The target was UPF0102 protein CMH31_01340, a bacterial protein, and the sequence shown may be only one domain of it. The binder was a nanobody, a single antibody domain that grips its target mainly through three loops, CDR1 to CDR3. Residues are numbered sequentially along each chain, not by an antibody scheme. Every structure and every shift in binding described here was computed; none was measured.

Target sequence: MVKTHKQKTYDRGIWAEKYAAGYLVAKGYKILEERYKTQYGEIDLIIQKGNVIAFVEVKSRRSIDEALESITPKMRTRIGNAAQYYLSQNEEAIYCDLRFDVIAIKPPLFLAHLDNAWCLDA

Starting nanobody: QVQLQESGGGLVEAGGSLRLSCLGSGLTSSLIAMGWFRQAPGKEREFVASIFWLIDTINYADSVKGRFTISRDNAKNTVYLQMSSLKPEDTAVYYCAGLFSTFKTVWGQGTQVTVSS

Here is the predicted structure of the unmutated complex.
């Protein structure tokens, strides 16, 4: 079975997200959602550890700085709206500490995780 | 400093109605959502209703659907919970919560609602 170029790129994106999810589980996080899609936007991973829920964007980059640069203000707004929708559907989450995180990942050699990477009103 | 103040609680007979108010003061322009939660003696605090105005979403707990209505008055920085067809199991301290754009939550002090049979 020969996959198209677009299908191979899509498969590699899912692979990176699955690799990041495995890393997070190894660090003690629970994965609440993967590829959380709403009419307002999409979040790559929603994770929890203790009283913290994080909305995570996963980028195939070799540094946190490159990953942050690739997350435009428009993307931050859409991710923020999807996070608000998650909260409206999972109301107990407001008891938690909430944050936006970034993972920069370039398998096999590089993974970096920045918690609290941005705020909604910035 | 942002503060939330609930009012409108009290004692009411089963089948009656109450309207709770939550007044925000301070930098309320940073609030992106507000909601009501309640805690009965010996129980965990539970969700009642929420309103997220940036995404135009209102939600209710199943136990209050059709009986309670949440609404917002932008001109007065106030959110209301209209409670109708009250039952003894609605007896609780009702808390207002506000979600800020920084994803921080502010809680009010709570108001007691007691429904007698």
């Amino acid at each position: 079975m020969v996959k198209t170029h677009k299908q191979k790129t899509y498969d590699r994106g899912i692979w990176a997200e699955k690799y990041a999810a495995g890393y997070l589980v190894a660090k003690g996080y629970k994965i609440l959602e993967e590829r959380y899609k709403t009419q307002y936007g999409e979040i790559d991973l929603i994770i929890q550890k203790g009283n913290v829920i994080a909305f995570v964007e996963v980028k195939s980059r070799r540094s946190i700085d490159e990953a942050l640069e690739s997350i435009t203000p428009k993307m931050r707004t859409r991710i923020g709206n999807a996070a608000q929708y998650y909260l409206s559907q999972n109301e107990e989450a407001i008891y938690c500490d909430l944050r936006f995180d970034v993972i920069a990942i370039k398998p096999p050699l590089f993974l970096a995780h920045l918690d609290n990477a941005w705020c909604l009103d910035a | 400093q942002v503060q939330l103040q609930e009012s409108g609680g009290g004692l009411v007979e089963a089948g009656g109605s109450l309207r709770l108010s939550c007044l925000g003061s301070g930098l309320t322009s940073s609030l992106i959502a507000m909601g009501w939660f309640r805690q009965a003696p010996g129980k965990e605090r539970e969700f009642v209703a929420s309103i997220f105005w940036l995404i135009d979403t209102i939600n209710y707990a199943d136990s209050v659907k059709g009986r309670f209505t949440i609404s917002r008055d932008n001109a007065k920085n106030t959110v209301y919970l209209q409670m109708s067809s009250l039952k003894p199991e609605d007896t609780a301290v009702y808390y207002c919560a506000g979600l800020f754009s920084t994803f921080k939550t502010v809680w009010g002090q709570g108001t007691q609602v007691t429904v007698s049979s």

In the starting model, the nanobody sat on a largely helical face of the target. Phe103 in CDR3 was the most buried contact, packed among the target's Phe55, Ala83, Gln84, Leu87, Leu98, Phe100 and Leu120. Nearby, Ser101 hydrogen-bonded to the target's Asp121, and Thr105 to the backbone of its Ile94. From CDR2, Phe52 lay on Gln84, Leu87 and Ser88, Ile55 packed on Tyr40, Asn81, Gln84 and Tyr85, and Asn59 hydrogen-bonded to Gln89 and to the backbone of Ser88. Ile32 in CDR1 covered Gln84. The framework residues Phe37 and Trp107 rested on Ile94, and Phe47 on Glu91. This design was the first current lead.

## Mutant 1: Phe103Thr

This mutation replaced the large aromatic ring at the centre of the interface, the one surrounded by the target's Phe55, Leu87, Leu98, Phe100 and their neighbours, with a small polar side chain. Per the model, binding after Phe103Thr moved sharply downward relative to the current lead, which was kept. The mutant had no reliably predicted pose, so no new contacts can be described. Threonine was probably too small and too polar to fill a nonpolar pocket.

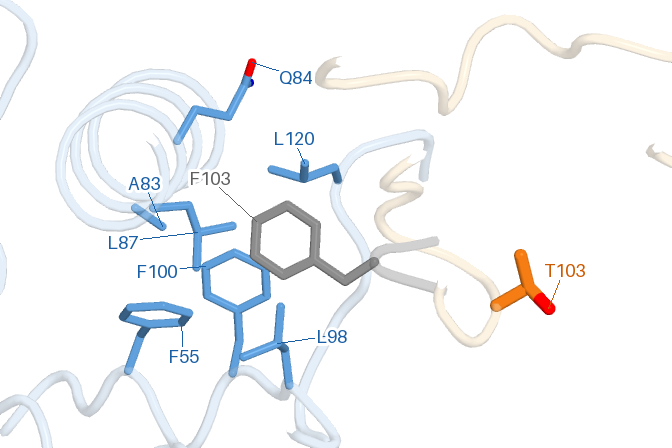
Phe103Thr laid onto the earlier pose, with the old side chain in gray, the new one in orange and the target's Phe55, Ala83, Gln84, Leu87, Leu98, Phe100 and Leu120 in blue. The close-ups each come from a single predicted structure, whose polar contacts are dashed; some don't hold up in repeat predictions, and the text doesn't count them.

## Mutant 2: Ser101Leu

Ser101, in CDR3, packed on the target's Asp121 and hydrogen-bonded to it. Leucine is larger and has no polar group. The predicted consequence of Ser101Leu for complex formation was a large loss, and the current lead stood. The model did not place this mutant with confidence. A likely reason is that leucine could not replace the hydrogen bond to the charged Asp121 and added bulk beside it.

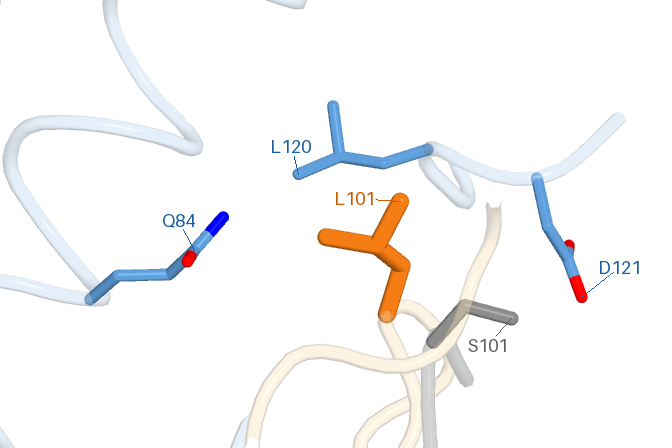
Ser101Leu beside the target's Gln84, Leu120 and Asp121.

## Mutant 3: Phe52Thr + Asn59Ser + Phe103Leu

Three contact residues changed together. Phe52 packed on the target's Gln84, Leu87 and Ser88; Asn59 hydrogen-bonded to Gln89 and the Ser88 backbone; Phe103 filled the central pocket. For this combination, the model expected binding to fall steeply, so none of the mutations was carried forward. The predicted pose was too uncertain to show what the new residues touched. All three side chains became smaller, which may have left the interface underfilled, but the separate contributions cannot be told apart.

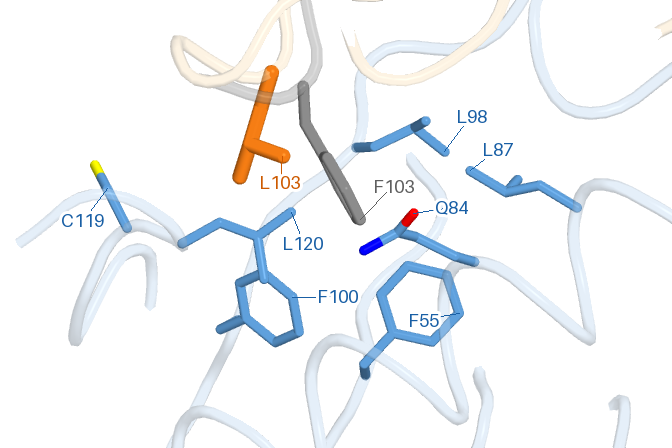
Phe103Leu, from the triple mutant, laid onto the earlier pose near the target's Phe55, Gln84, Leu87, Leu98, Phe100, Cys119 and Leu120.

## Mutant 4: Ser50Leu

Ser50 sits at the start of CDR2 and made no lasting contact with the target, although Glu91 and Ile94 were close by. Per the model, binding after Ser50Leu moved far downward from the current lead, which remained in place. Leu50 had no dependable pose. The old contacts do not explain so large a drop; perhaps there was little room for a bulkier side chain.

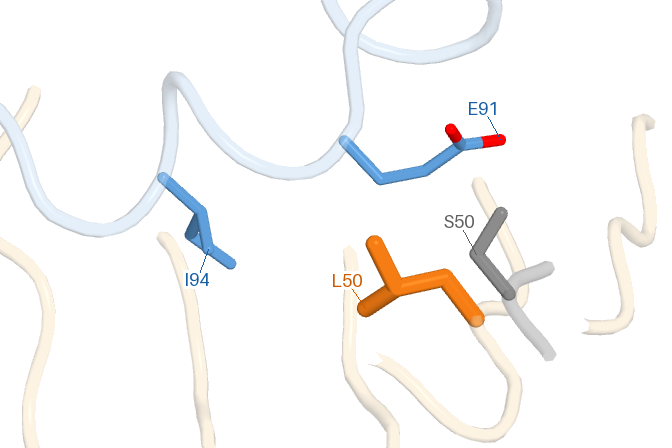
Ser50Leu near the target's Glu91 and Ile94.

## Mutant 5: Thr57Val

Thr57, in CDR2, made only light contact with the target's Tyr40, Tyr85, Ser88 and Gln89. Valine is similar in size but has a methyl group in place of the hydroxyl. The predicted consequence of Thr57Val for complex formation was a large gain, and this mutant became the current lead. Val57 touched the same four residues just as lightly, while Asn59 lost its hydrogen bond to Gln89. The contacts therefore do not account for the size of the gain, though a nonpolar side chain may suit the tyrosine rings better.

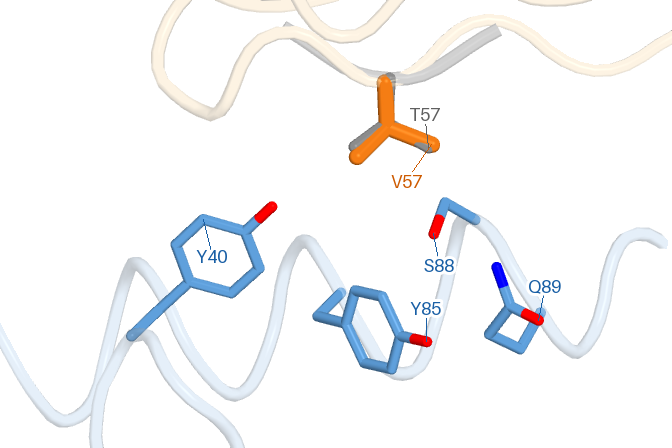
Thr57Val near the target's Tyr40, Tyr85, Ser88 and Gln89.

## Mutant 6: Phe52Tyr + Asp56Gly + Thr105Ala

Phe52 packed on the target's Gln84, Leu87 and Ser88, and Thr105 on its Ile94. Asp56 had no steady contact. For this triple mutant, the model expected binding to rise, plainly though not dramatically, and all three mutations entered the current lead. Tyr52 and Ala105 kept the packing of their predecessors, and Gly56 still touched nothing steadily. Elsewhere, Val57 now packed on Tyr40, while the Ile55 backbone lost its hydrogen bond to that same tyrosine. Firmer nonpolar packing at Val57 may have helped, but no single mutation can be credited.

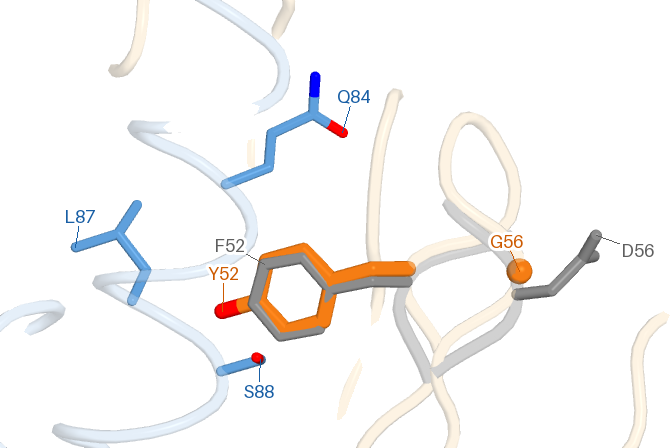
Phe52Tyr and Asp56Gly near the target's Gln84, Leu87 and Ser88.

## Mutant 7: Ser30Gly + Tyr52Val + Leu54Tyr

Tyr52 covered the target's Gln84, Leu87 and Ser88, Leu54 brushed Gln84, and Ser30 in CDR1 had no steady contact. Per the model, binding after these three mutations moved steeply downward, and the current lead was unchanged. No trustworthy pose emerged. Valine offers much less surface than tyrosine for covering this patch, which may have contributed, but the mutations were not separated.

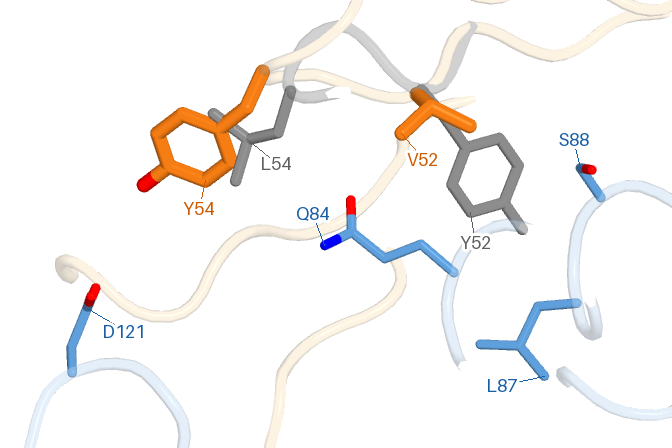
Tyr52Val and Leu54Tyr laid onto the earlier pose near the target's Gln84, Leu87, Ser88 and Asp121.

## Mutant 8: Val57Thr

This mutation restored the original threonine at position 57, now beside Tyr52, Gly56 and Ala105. Val57 had been packing on the target's Tyr40. The predicted consequence of Val57Thr for complex formation was a large loss, so valine stayed. Thr57 made only slight contact with Tyr40 and Ser88. The hydroxyl probably made the side chain less suited to packing against the tyrosine.

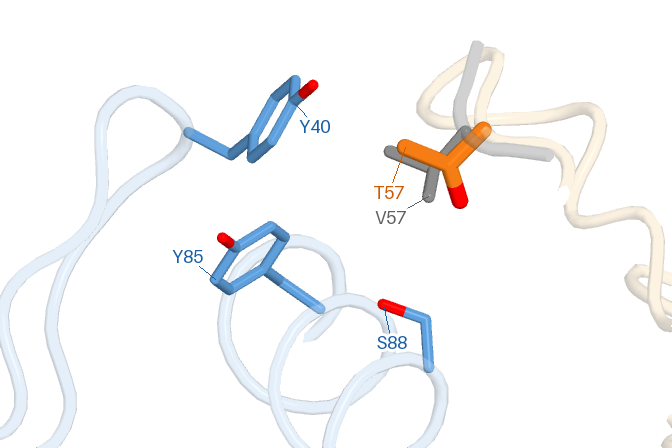
Val57Thr near the target's Tyr40, Tyr85 and Ser88.

## Mutant 9: Tyr52Asn + Leu99Phe + Ser101Tyr

Tyr52 packed on the target's Gln84, Leu87 and Ser88, Leu99 in CDR3 packed on Ile94, and Ser101 hydrogen-bonded to Asp121. For this combination, the model expected binding to fall far, and the current lead was retained. The new side chains could not be placed confidently. Two of them were bulkier than before and one was smaller, so a poorer fit is plausible, though its source is unresolved.

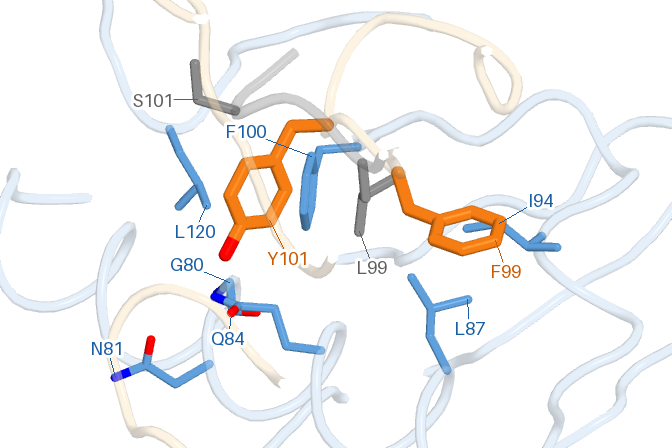
Leu99Phe and Ser101Tyr laid onto the earlier pose near the target's Gly80, Asn81, Gln84, Leu87, Ile94, Phe100 and Leu120.

## Mutant 10: Phe103Asp

Phe103 still filled the pocket formed by the target's Phe55, Ala83, Leu87, Leu98, Phe100 and Leu120. Per the model, binding after Phe103Asp moved sharply downward, and phenylalanine was kept. The mutant's pose was not credible enough to read. Burying a negative charge among nonpolar side chains is costly, which probably explains the result.

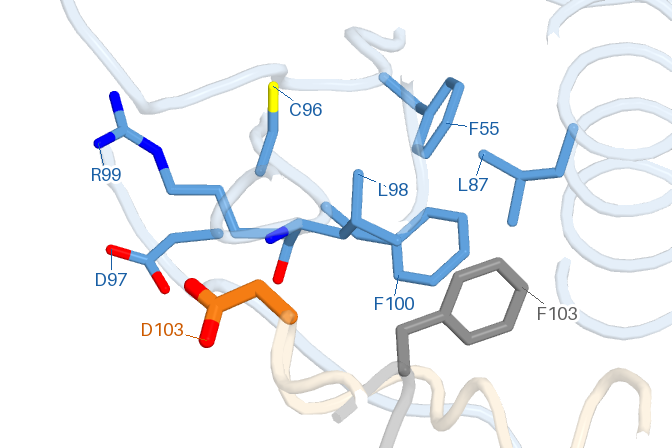
Phe103Asp laid onto the earlier pose near the target's Phe55, Leu87, Cys96, Asp97, Leu98, Arg99 and Phe100.

## Mutant 11: Asn59Phe + Ser101Asp

Asn59 hydrogen-bonded to the backbone of the target's Ser88, and Ser101 to its Asp121. The predicted consequence of the pair for complex formation was a large loss, and neither mutation was kept. The model gave no clear placement for either residue. Asp101 would have brought a negative charge towards Asp121, where repulsion is likely, but the share owed to Phe59 is unknown.

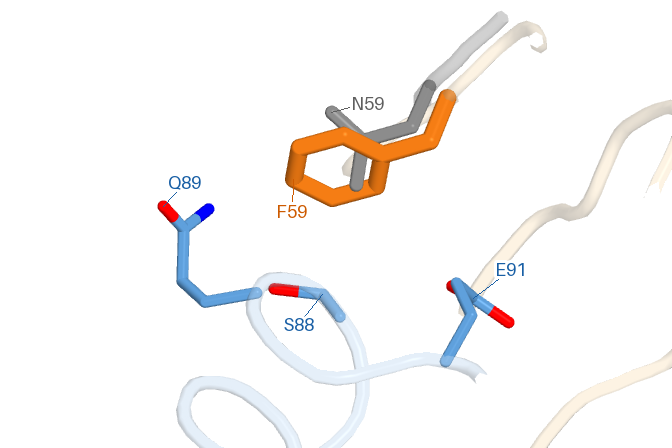
Asn59Phe near the target's Ser88, Gln89 and Glu91.

## Mutant 12: Asn59Asp + Leu99Pro

Here Asn59, bound to the Ser88 backbone, and Leu99, packed on the target's Ile94, changed together. For this pair, the model expected binding to fall heavily, and the current lead carried on. Again the pose was unreliable. Asp59 would have placed a negative charge in the neighbourhood of the target's Glu91, a possible penalty, but Leu99Pro may have mattered as much.

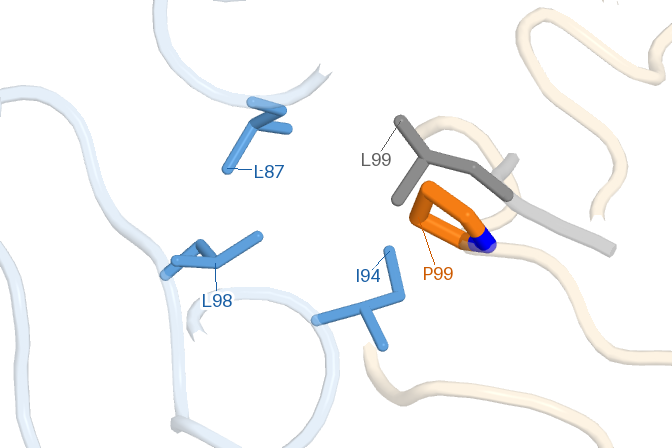
Leu99Pro laid onto the earlier pose near the target's Leu87, Ile94 and Leu98.

## Mutant 13: Ser101Tyr

This mutation tested tyrosine alone at the position where Ser101 hydrogen-bonded to the target's Asp121. Per the model, binding after Ser101Tyr moved far downward, and serine stayed. Tyr101 had no settled pose. Because tyrosine also carries a hydroxyl, its much greater size is the likelier problem.

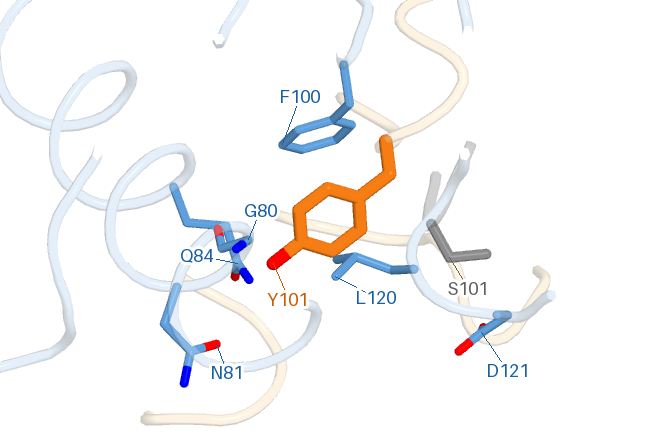
Ser101Tyr laid onto the earlier pose near the target's Gly80, Asn81, Gln84, Phe100, Leu120 and Asp121.

## Mutant 14: Ile55Arg + Leu99Arg

Ile55 packed on the target's Tyr40, Asn81, Gln84 and Tyr85, and Leu99 on its Ile94. The predicted consequence of the double mutation for complex formation was a large loss, leaving the current lead as it was. Neither arginine could be located with confidence. Both put a long, charged side chain where a nonpolar one had packed, a likely mismatch.

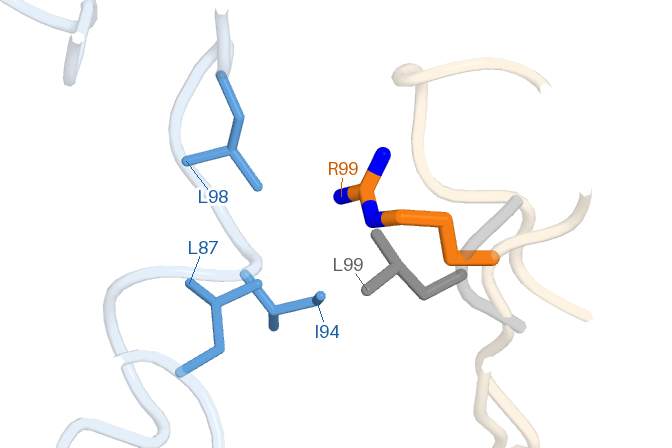
Leu99Arg laid onto the earlier pose near the target's Leu87, Ile94 and Leu98.

## Mutant 15: Ile32Ala + Tyr52Trp + Val57Ile

Ile32 packed on the target's Gln84, Tyr52 on Gln84, Leu87 and Ser88, and Val57 on Tyr40. For this triple mutant, the model expected binding to fall by a wide margin, and the current lead held its place. This time the contacts were readable. Trp52 kept its packing and, like Ser50 and Asn59, gained a hydrogen bond to Glu91. But Ala32 only grazed Gln84, Ile57 packed on Tyr85 instead of Tyr40, and Leu99 and Ala105 both lost Ile94. The lost nonpolar packing may have outweighed the new polar contacts.

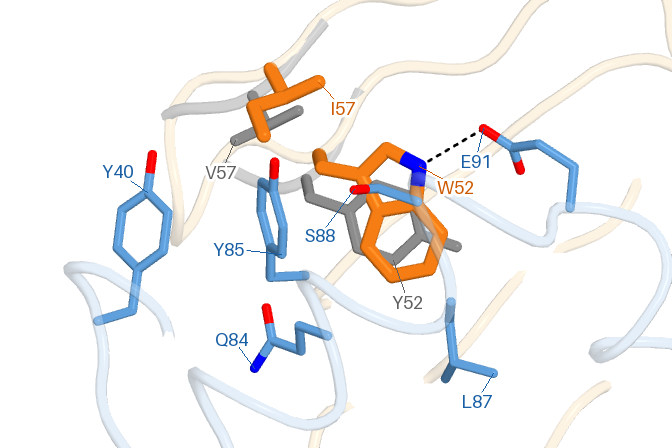
Tyr52Trp and Val57Ile near the target's Tyr40, Gln84, Tyr85, Leu87, Ser88 and Glu91.

## Mutant 16: Asn59Lys + Phe100Leu

Asn59 hydrogen-bonded to the backbone of the target's Ser88, while Phe100 in CDR3 had no steady contact. Per the model, binding after this pair of mutations moved plainly upward, and both joined the current lead. Lys59 packed on Glu91 and formed a salt bridge with it, in place of the bond to Ser88. Leu100 still made no steady contact. The pairing of opposite charges is the likelier source of the gain, though the two mutations were never separated.

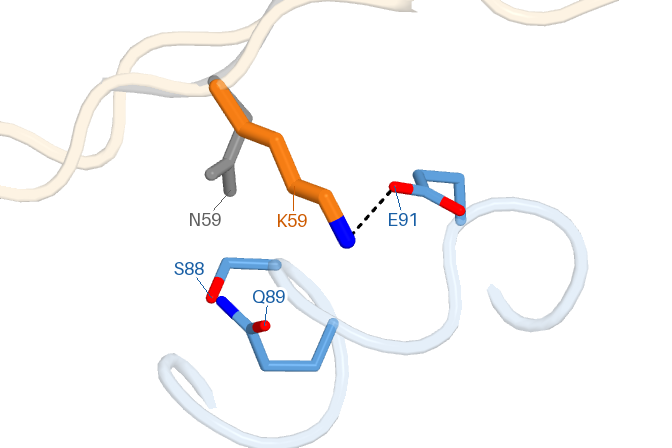
Asn59Lys near the target's Ser88, Gln89 and Glu91.

## The resulting design

The last current lead was the best design overall, with predicted binding far better than that of the starting nanobody. It carried Phe52Tyr, Asp56Gly, Thr57Val, Asn59Lys, Phe100Leu and Thr105Ala.

Final nanobody: QVQLQESGGGLVEAGGSLRLSCLGSGLTSSLIAMGWFRQAPGKEREFVASIYWLIGVIKYADSVKGRFTISRDNAKNTVYLQMSSLKPEDTAVYYCAGLLSTFKAVWGQGTQVTVSS

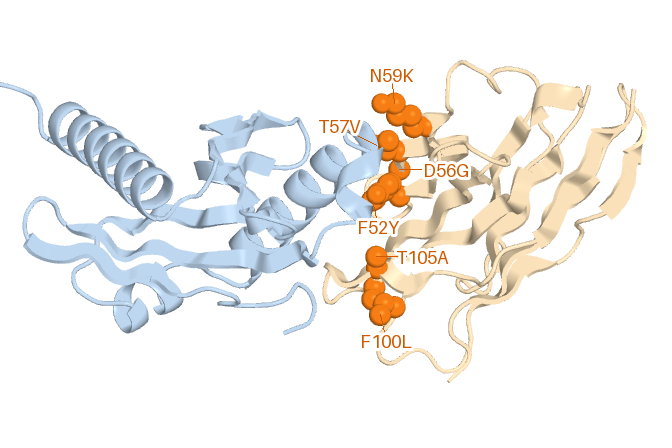
The whole final complex, with the target in pale blue, the nanobody in pale orange and the side chains that differ from the start as orange spheres.

## What this target wants from a binder

The predictions favor a large aromatic side chain at position 103, to fill the nonpolar pocket around the target's Phe55, Leu87, Leu98 and Phe100. Threonine and aspartate each failed there alone, and leucine failed in company. Position 101, facing Asp121, favors a small side chain that can hydrogen-bond: leucine and tyrosine both failed alone, and aspartate failed within a pair.

Position 57, beside Tyr40, favors valine over threonine, a preference seen in both directions. Isoleucine was tried only in a losing combination. Position 50 is best left small, since leucine alone was costly.

Other lessons are less certain, because the mutations came in groups. Position 52 seems to want an aromatic ring over Gln84, Leu87 and Ser88; tyrosine is the best supported, while tryptophan appeared only in a losing trio. Position 59 seems to suit a positive charge facing Glu91, and aspartate, phenylalanine and serine all appeared there in losing groups. Ile55 and Leu99 are best kept nonpolar, and even phenylalanine or proline at 99 came with losses. Above all, the predictions warn against putting charge into the nonpolar pocket, bulk beside Asp121, or new polar contacts ahead of the packing on Tyr40 and Ile94.